# Side-chain edits at the interface of a minibinder and BssR

The target is BssR, a regulator of biofilm formation from Klebsiella pneumoniae. The site is largely helical, with a patch of small and nonpolar side chains bordered by charged residues.

Target sequence: MTVRRTWTLHQLQNTRAGVLLRKAKGYMSVSENDHLRDNLFELCREMHAQAPRLQNAISPEERDVLRLAGESVAAAALCLMSGHHDCPLYIAVNVEKLERCLTGLTSNIHKLNKLAPITHA

Starting binder, 63 residues in three helices: MSKYERQAIDAFRLIAELLDEEKRKEFLEFIERQREEYGSGDFYDEEIVKLLDFIIEMVEEML

Computed backbone of the complex, before any changes:
């Protein structure tokens, strides 16, 4: 019996909840920003760590969806980096761009999970 | 180079390494669009532009 892991949505859900909270405040602390950014990089590593193990099974369509998911993560991470060096305690964040990136990432992760679901076999 | 910049470089490299040449060119176009966004306007960020210039060179060398 082989159990394949899905691309996890847990870290993404936590990141989106954090973004929504900060949307109401219009800023975030350096610590909060660092946690969200670290979550996004960990998600990126999880997504791409699974892809090499499936290397010969990944279709051109799957590679394209993985690229688009990677672009969404990268764009989101850049949003969380853009103000980091300018403020010792609080960072101004482009929340609207970040929300768009995380929405796109969610859509692409759902596509990837549809193509490589968890199995009980 | 900061920890955060290294994390970003690693993410871009990992994404690019899993792509064939055609898709790497599409990925490069995405990176250039990000650089444009941080290169002027409300979210201008010189340090992000420098980082993206480095990443563009890195991905171009993979082609």
């Amino acid at each position: 019996m082989t159990v394949r892991r899905t691309w996890t949505l847990h870290q993404l859900q936590n990141t989106r909840a954090g973004v929504l909270l900060r949307k109401a405040k219009g800023y975030m602390s350096v610590s909060e920003n660092d946690h969200l950014r670290d979550n996004l990089f960990e998600l990126c590593r999880e997504m791409h760590a699974q892809a090499p193990r499936l290397q010969n099974a990944i279709s051109p369509e799957e590679r394209d969806v993985l690229r688009l998911a990677g672009e969404s993560v990268a764009a989101a991470a850049l949003c969380l980096m853009s103000g980091h060096h300018d403020c010792p305690l609080y960072i101004a964040v482009n929340v609207e761009k970040l929300e768009r990136c995380l929405t796109g990432l969610t859509s692409n992760i759902h596509k990837l999970n549809k193509l490589a679901p968890i199995t009980h076999a | 180079m900061s920890k955060y910049e290294r994390q970003a470089i690693d993410a871009f490299r990992l994404i690019a390494e899993l792509l064939d040449e055609e898709k790497r060119k599409e990925f490069l176009e995405f990176i250039e669009r990000q650089r444009e966004e941080y290169g002027s306007g409300d979210f201008y960020d010189e340090e992000i532009v420098k980082l993206l210039d480095f990443i563009i060179e890195m991905v171009e060398e993979m082609l």

All structures and binding effects described here are computed, and none has been measured.

Binder helix 1 initially lies across target F41, C44, H48 and A74. Helix 2 runs from target D64 past E71 and L78 to K97, and helix 3 meets target L78, M81 and S82. Each step edits the template, meaning the best design so far, and is compared with it.

## Step 1. F30Q

F30Q, in helix 2, is computed to be strongly unfavorable. The original ring rests against target E71 and A75, whereas the glutamine variant cannot be placed reliably on the target. A polar amide is probably a poor substitute for a broad aromatic surface here. The template keeps F30.

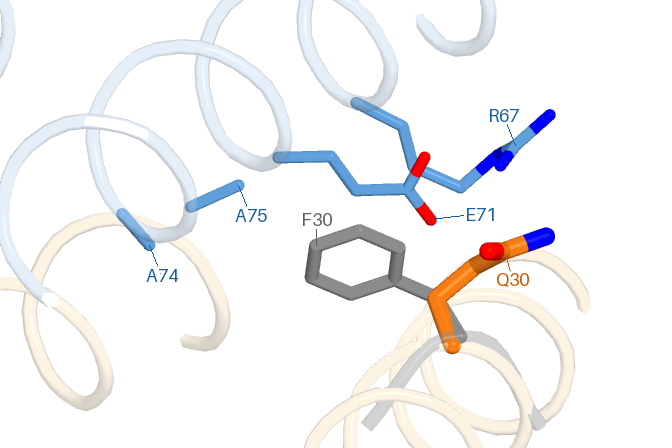
F30Q near target R67, E71, A74 and A75, with the old side chain in gray, the new one in orange and target residues in blue. The close-ups each come from a single predicted structure, whose polar contacts are dashed; the text counts only contacts that most of the models share.

## Step 2. L18M

L18M, at the end of helix 1, is expected to enhance affinity. Leucine touches target H48, A51 and P52 and makes a backbone hydrogen bond to R63. Methionine instead lies against target H48, R63, L66 and R67, suggesting that its flexible, unbranched chain fits better between the target helices. Binder A11 also gains contact with target C44, and binder F12 with target L78. M18 is carried forward.

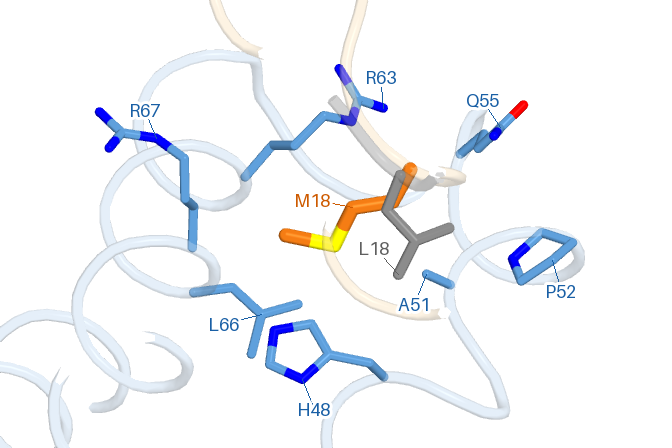
L18M among target H48, A51, P52, R63, L66 and R67.

## Step 3. E17P and F30T

The pair E17P and F30T is predicted to be very harmful. In the template, E17 only grazes target Q55 and F30 covers target E71 and A75; the variant has no dependable binding geometry. Proline may distort helix 1, and threonine is much smaller than the ring it replaces, but the two effects cannot be separated. Neither edit is kept.

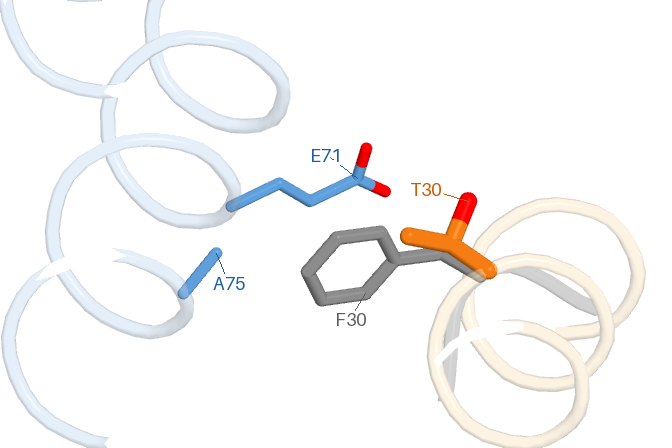
F30T beside target E71 and A75, with the variant superimposed on the template's pose.

## Step 4. K3E, L14F, L19M and F30A

Together, K3E, L14F, L19M and F30A are expected to reduce affinity greatly. Binder E3 loses the lysine's salt bridge to target D38, and binder A30 no longer reaches target E71 or A75. These losses plausibly outweigh the other changes: binder F14 adds target H48 to its R45 contact, and binder M19 stays against target R67. The template is unchanged.

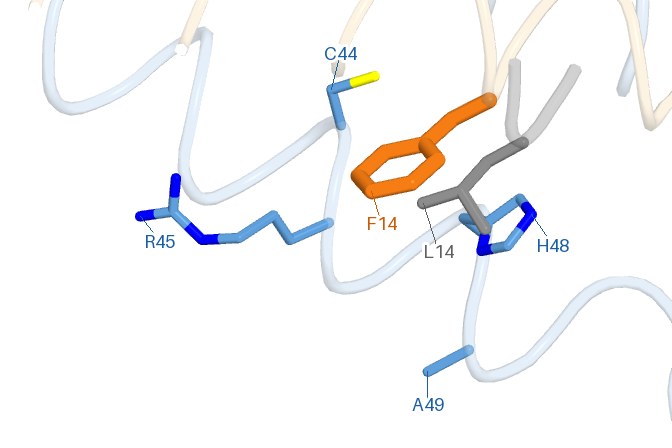
L14F with target C44, R45, H48 and A49.

## Step 5. A8L and L19Y

Combining A8L in helix 1 with L19Y in the following loop is computed to be favorable. Where the template's alanine touches target F41, leucine reaches the nonpolar A77 and M81. Tyrosine preserves the contact with target R67 and adds a hydrogen bond to its backbone. Binder E17 also gains a hydrogen bond to target H48. Better nonpolar filling and the new bonds may both contribute, and both edits enter the template.

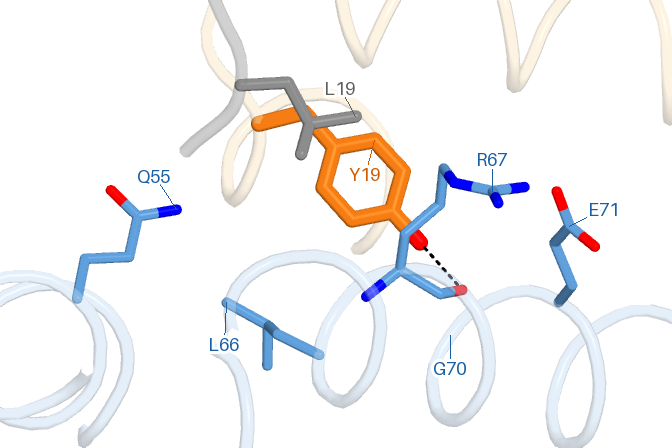
L19Y beside target L66, R67, G70 and E71.

## Step 6. Y19N and K23D

Y19N with K23D, in helix 2, is predicted to be highly harmful. Asparagine gives up the tyrosine's packing and hydrogen bond at target R67 and only brushes H48. Aspartate cannot maintain the lysine's salt bridge to target D64 and may be repelled by it. The binder settles in a different position, and both edits are discarded.

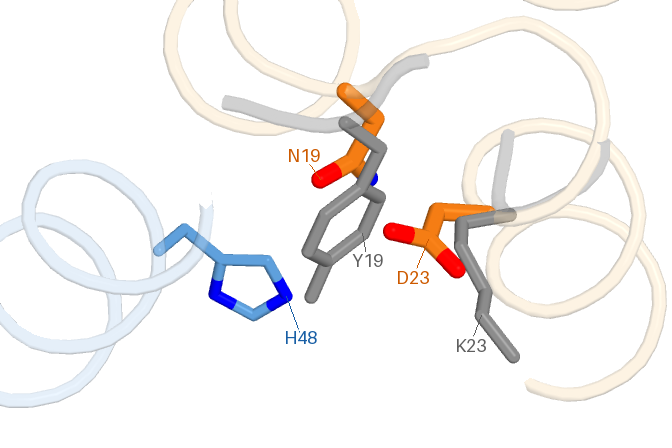
Y19N and K23D with target H48, the old binder superimposed on the new pose.

## Step 7. Y4T, K23N, Q34E and E46P

The set Y4T, K23N, Q34E and E46P is predicted to be helpful. Binder T4 retains contact with target R37 and M81, though the hydrogen bond to target D34 goes. Binder N23 trades a salt bridge with target D64 for a hydrogen bond to the R63 backbone, and removes a positive charge from beside R67. Binder E34 stays against target L78 and turns a hydrogen bond with K97 into a salt bridge. P46, in binder helix 3, makes no lasting contact. Better charge matching is a reasonable explanation, although no edit is isolated. All four are carried forward.

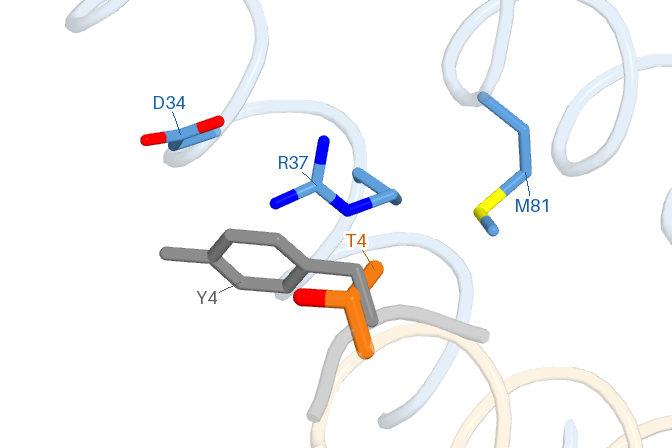
Y4T near target D34, R37 and M81.

## Step 8. L14Y and N23Y

Affinity is expected to be sharply reduced by L14Y and N23Y. Binder Y14 keeps target R45 but exchanges H48 for A49, while binder Y23 hydrogen-bonds to the target backbone at D64 instead of R63. The binder moves, and helix 1 loses contacts at target F41, C44 and A77. The larger rings may not fit the earlier arrangement. The template stands.

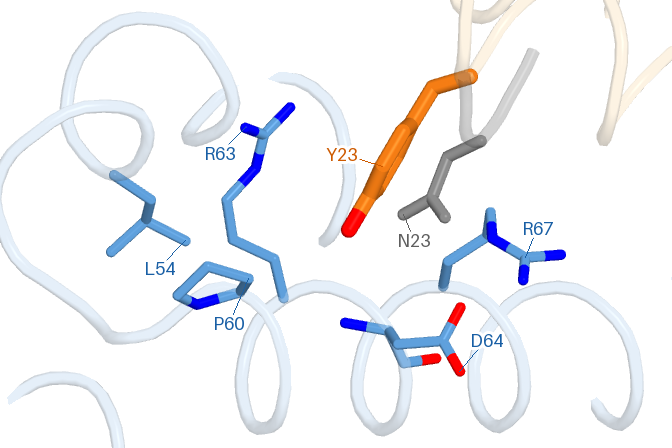
N23Y among target P60, R63, D64 and R67.

## Step 9. E17R, N23D, F27K and E34Y

E17R, N23D, F27K and E34Y are jointly computed to be very unfavorable. Each removes an interaction with the target: respectively, the hydrogen bond to H48, the hydrogen bond to the R63 backbone, the packing against A74 and the salt bridge to K97. Binder Y34 does lie against target A75 and L78, but this apparently cannot compensate. None is retained.

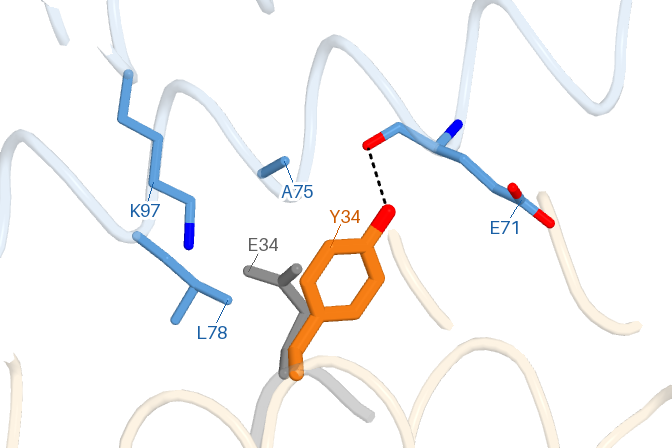
E34Y with target E71, A75, L78 and K97.

## Step 10. Q7K, L8W, L14F and D20T

Introducing Q7K, L8W, L14F and D20T is expected to reduce affinity. Binder K7 gains a salt bridge to target D38, binder W8 extends to target R37 and L40, and binder F14 keeps the leucine's partners. Against these gains, binder T20 loses the loop's salt bridge to target R63, and binder I15 leaves target A74. The contacts do not settle which edit is responsible, but added contacts alone clearly do not ensure a better prediction. The template remains as it was.

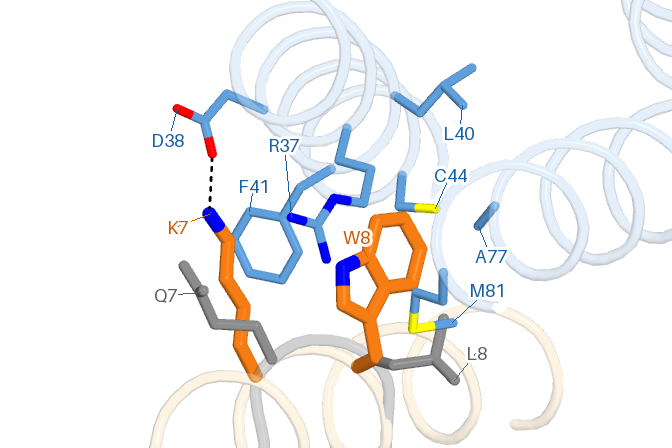
L8W and Q7K near target R37, D38, L40, F41, A77 and M81.

## Step 11. T4D, A11W, I15A and N23K

The combination of T4D, A11W, I15A and N23K is predicted to be severely harmful. In the template, I15 sits against target C44, G70, V73 and A74. Alanine gives up these contacts, the bulky binder W11 takes over part of that surface, and the binder is repositioned. Binder D4 pairs with target R37 but lies near the similarly charged D38, while binder K23 regains its salt bridge to target D64. Disturbed central packing may outweigh the new ion pairs. The edits are dropped.

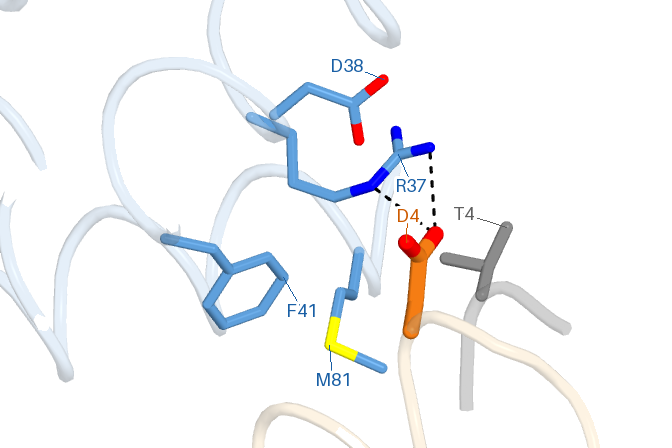
T4D beside target R37, D38, F41 and M81.

## Step 12. L14K

On its own, L14K in helix 1 is computed to be strongly unfavorable. Leucine lies against target R45 and H48; lysine loses that packing and brings a positive charge close to R45. Binder A11 and I15 also lose target C44. Repulsion and lost nonpolar contact probably unsettle the helix together. L14 stays in the template.

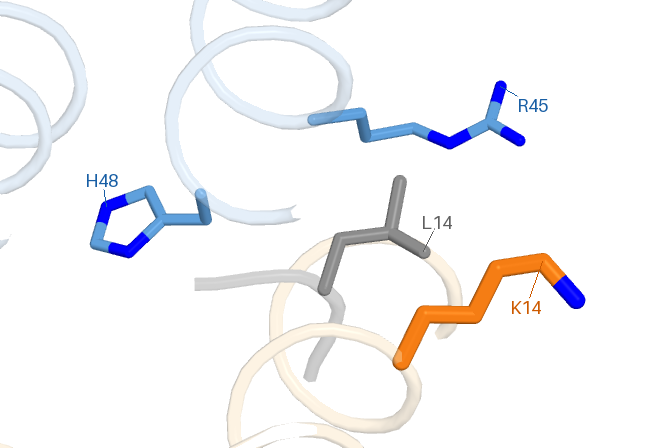
L14K next to target R45 and H48.

## Step 13. F12H, E26S, E34L and Y38R

A large reduction in affinity is expected from F12H, E26S, E34L and Y38R. In the template, F12, E34 and Y38 all touch target L78, with E34 also pairing with target K97, and E26 lies along target R67. The variant's placement is too uncertain to assign new contacts. Losing aromatic cover around target L78 and the salt bridge could both matter. The template is retained.

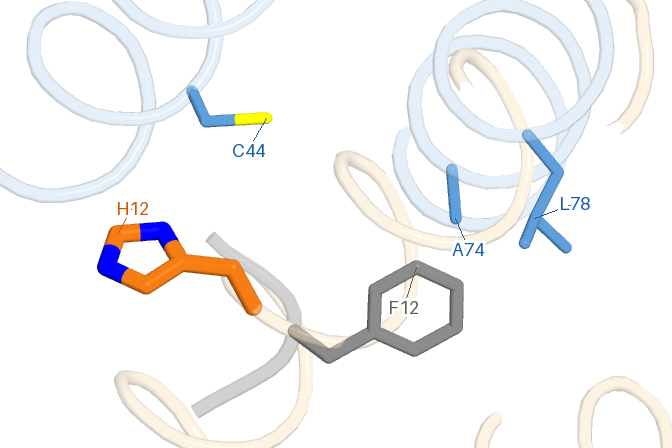
F12H near target C44, A74 and L78, with the variant overlaid on the template's pose.

## Step 14. L8H, F27L, E34S and L52R

L8H, F27L, E34S and L52R are predicted to be very harmful as a group. No trustworthy complex emerges, so only the old contacts offer clues. Binder L8 meets target F41, A77 and M81, and binder L52 in helix 3 meets target L78, nonpolar surroundings likely to suit histidine and arginine poorly. The ring at target A74 and the charge partner of K97 are also replaced. No edit is adopted.

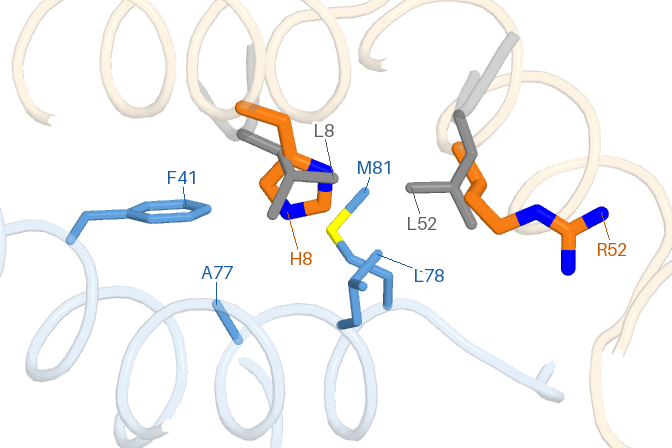
L8H and L52R with target F41, A77, L78 and M81, the variant overlaid on the template's pose.

## Step 15. E17Y

The single edit E17Y is expected to reduce affinity substantially. Glutamate hydrogen-bonds to target H48, whereas tyrosine finds no stable partner. Further along helix 1, binder Q7, L8 and A11 lose target F41, A77 and C44, respectively. This suggests that the polar contact helps to seat the whole helix. E17 is kept.

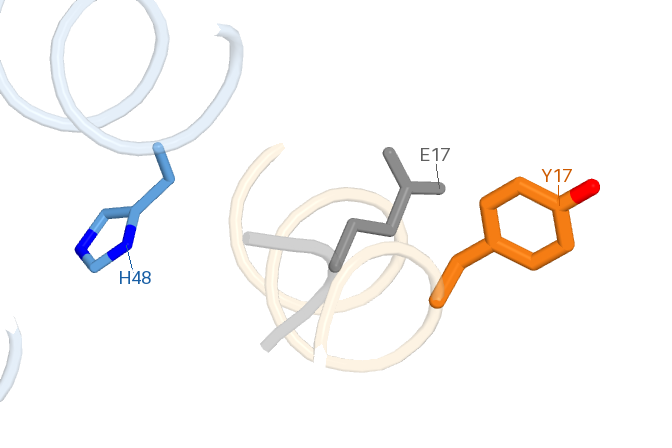
E17Y with target H48.

## Step 16. L14M and F27E

Pairing L14M with F27E is computed to be highly unfavorable. Methionine preserves the contacts with target R45 and H48. Glutamate, in helix 2, loses the ring's contact with target A74 and only skims R67 and E71, while binder I15 loses target V73 and A74. The contacts point toward the charge at position 27, though a cost from L14M cannot be excluded. The template does not change.

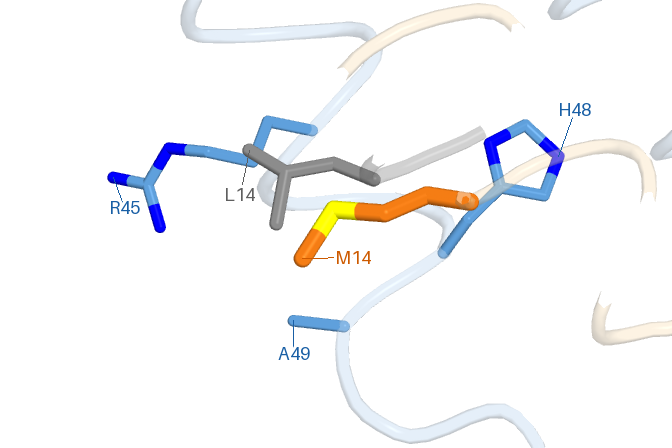
L14M beside target R45, H48 and A49.

## Step 17. L14N, F30L, F43H and I48W

The edits L14N, F30L, F43H and I48W are predicted to be severely harmful. They replace the binder residues facing target R45 and H48, the E71 to A75 stretch, N94, and M81 and S82, respectively. The variant has no reliable bound arrangement. Reduced nonpolar cover at binder positions 14 and 30, or crowding by tryptophan in helix 3, are possible causes. All are set aside.

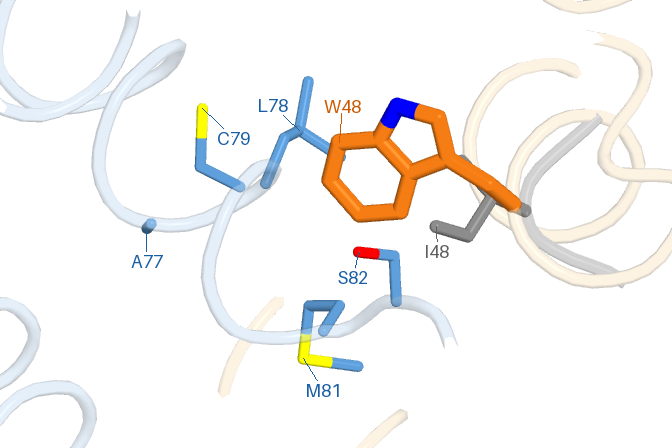
I48W near target L78, M81 and S82, with the variant superimposed on the template's pose.

## The resulting design

The best design overall is the template from step 7, carrying Y4T, A8L, L18M, L19Y, K23N, Q34E and E46P. It is computed to be far more favorable than the start, and its interface is predicted with confidence.

Final sequence: MSKTERQLIDAFRLIAEMYDEENRKEFLEFIEREREEYGSGDFYDPEIVKLLDFIIEMVEEML

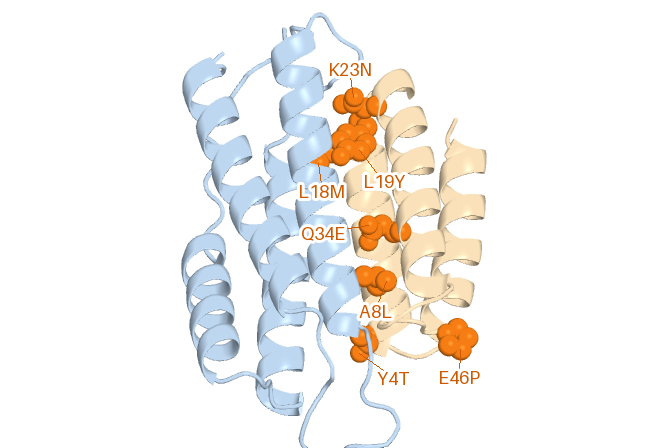
The final complex, with the target in pale blue, the binder in pale orange and side chains that differ from the start as orange spheres.

## What the predictions favor against BssR

The predictions favor a nonpolar center. Binder L8, A11, F12 and I15 cover the target surface formed by F41, C44, A74, A77, L78 and M81. Binder F27 and F30 supply aromatic rings around target A74, while binder Y38, I48 and L52 cover target L78, M81 and S82. Single edits support phenylalanine over glutamine at binder position 30, leucine over lysine at 14 and methionine over leucine at 18.

At the rim, they favor polar groups matched to the target, most clearly binder E17 at target H48. With support only from combined edits, they also favor binder Y19 and N23 hydrogen-bonding to the target backbone, and acidic binder D20 and E34 facing target R63 and K97.

The predictions argue against a positive charge beside target R45 and against polar or charged replacements in the nonpolar center. Larger rings at binder positions 8, 11, 14, 23 and 48 also warrant caution: they appear only in unfavorable combinations, even where they add contacts.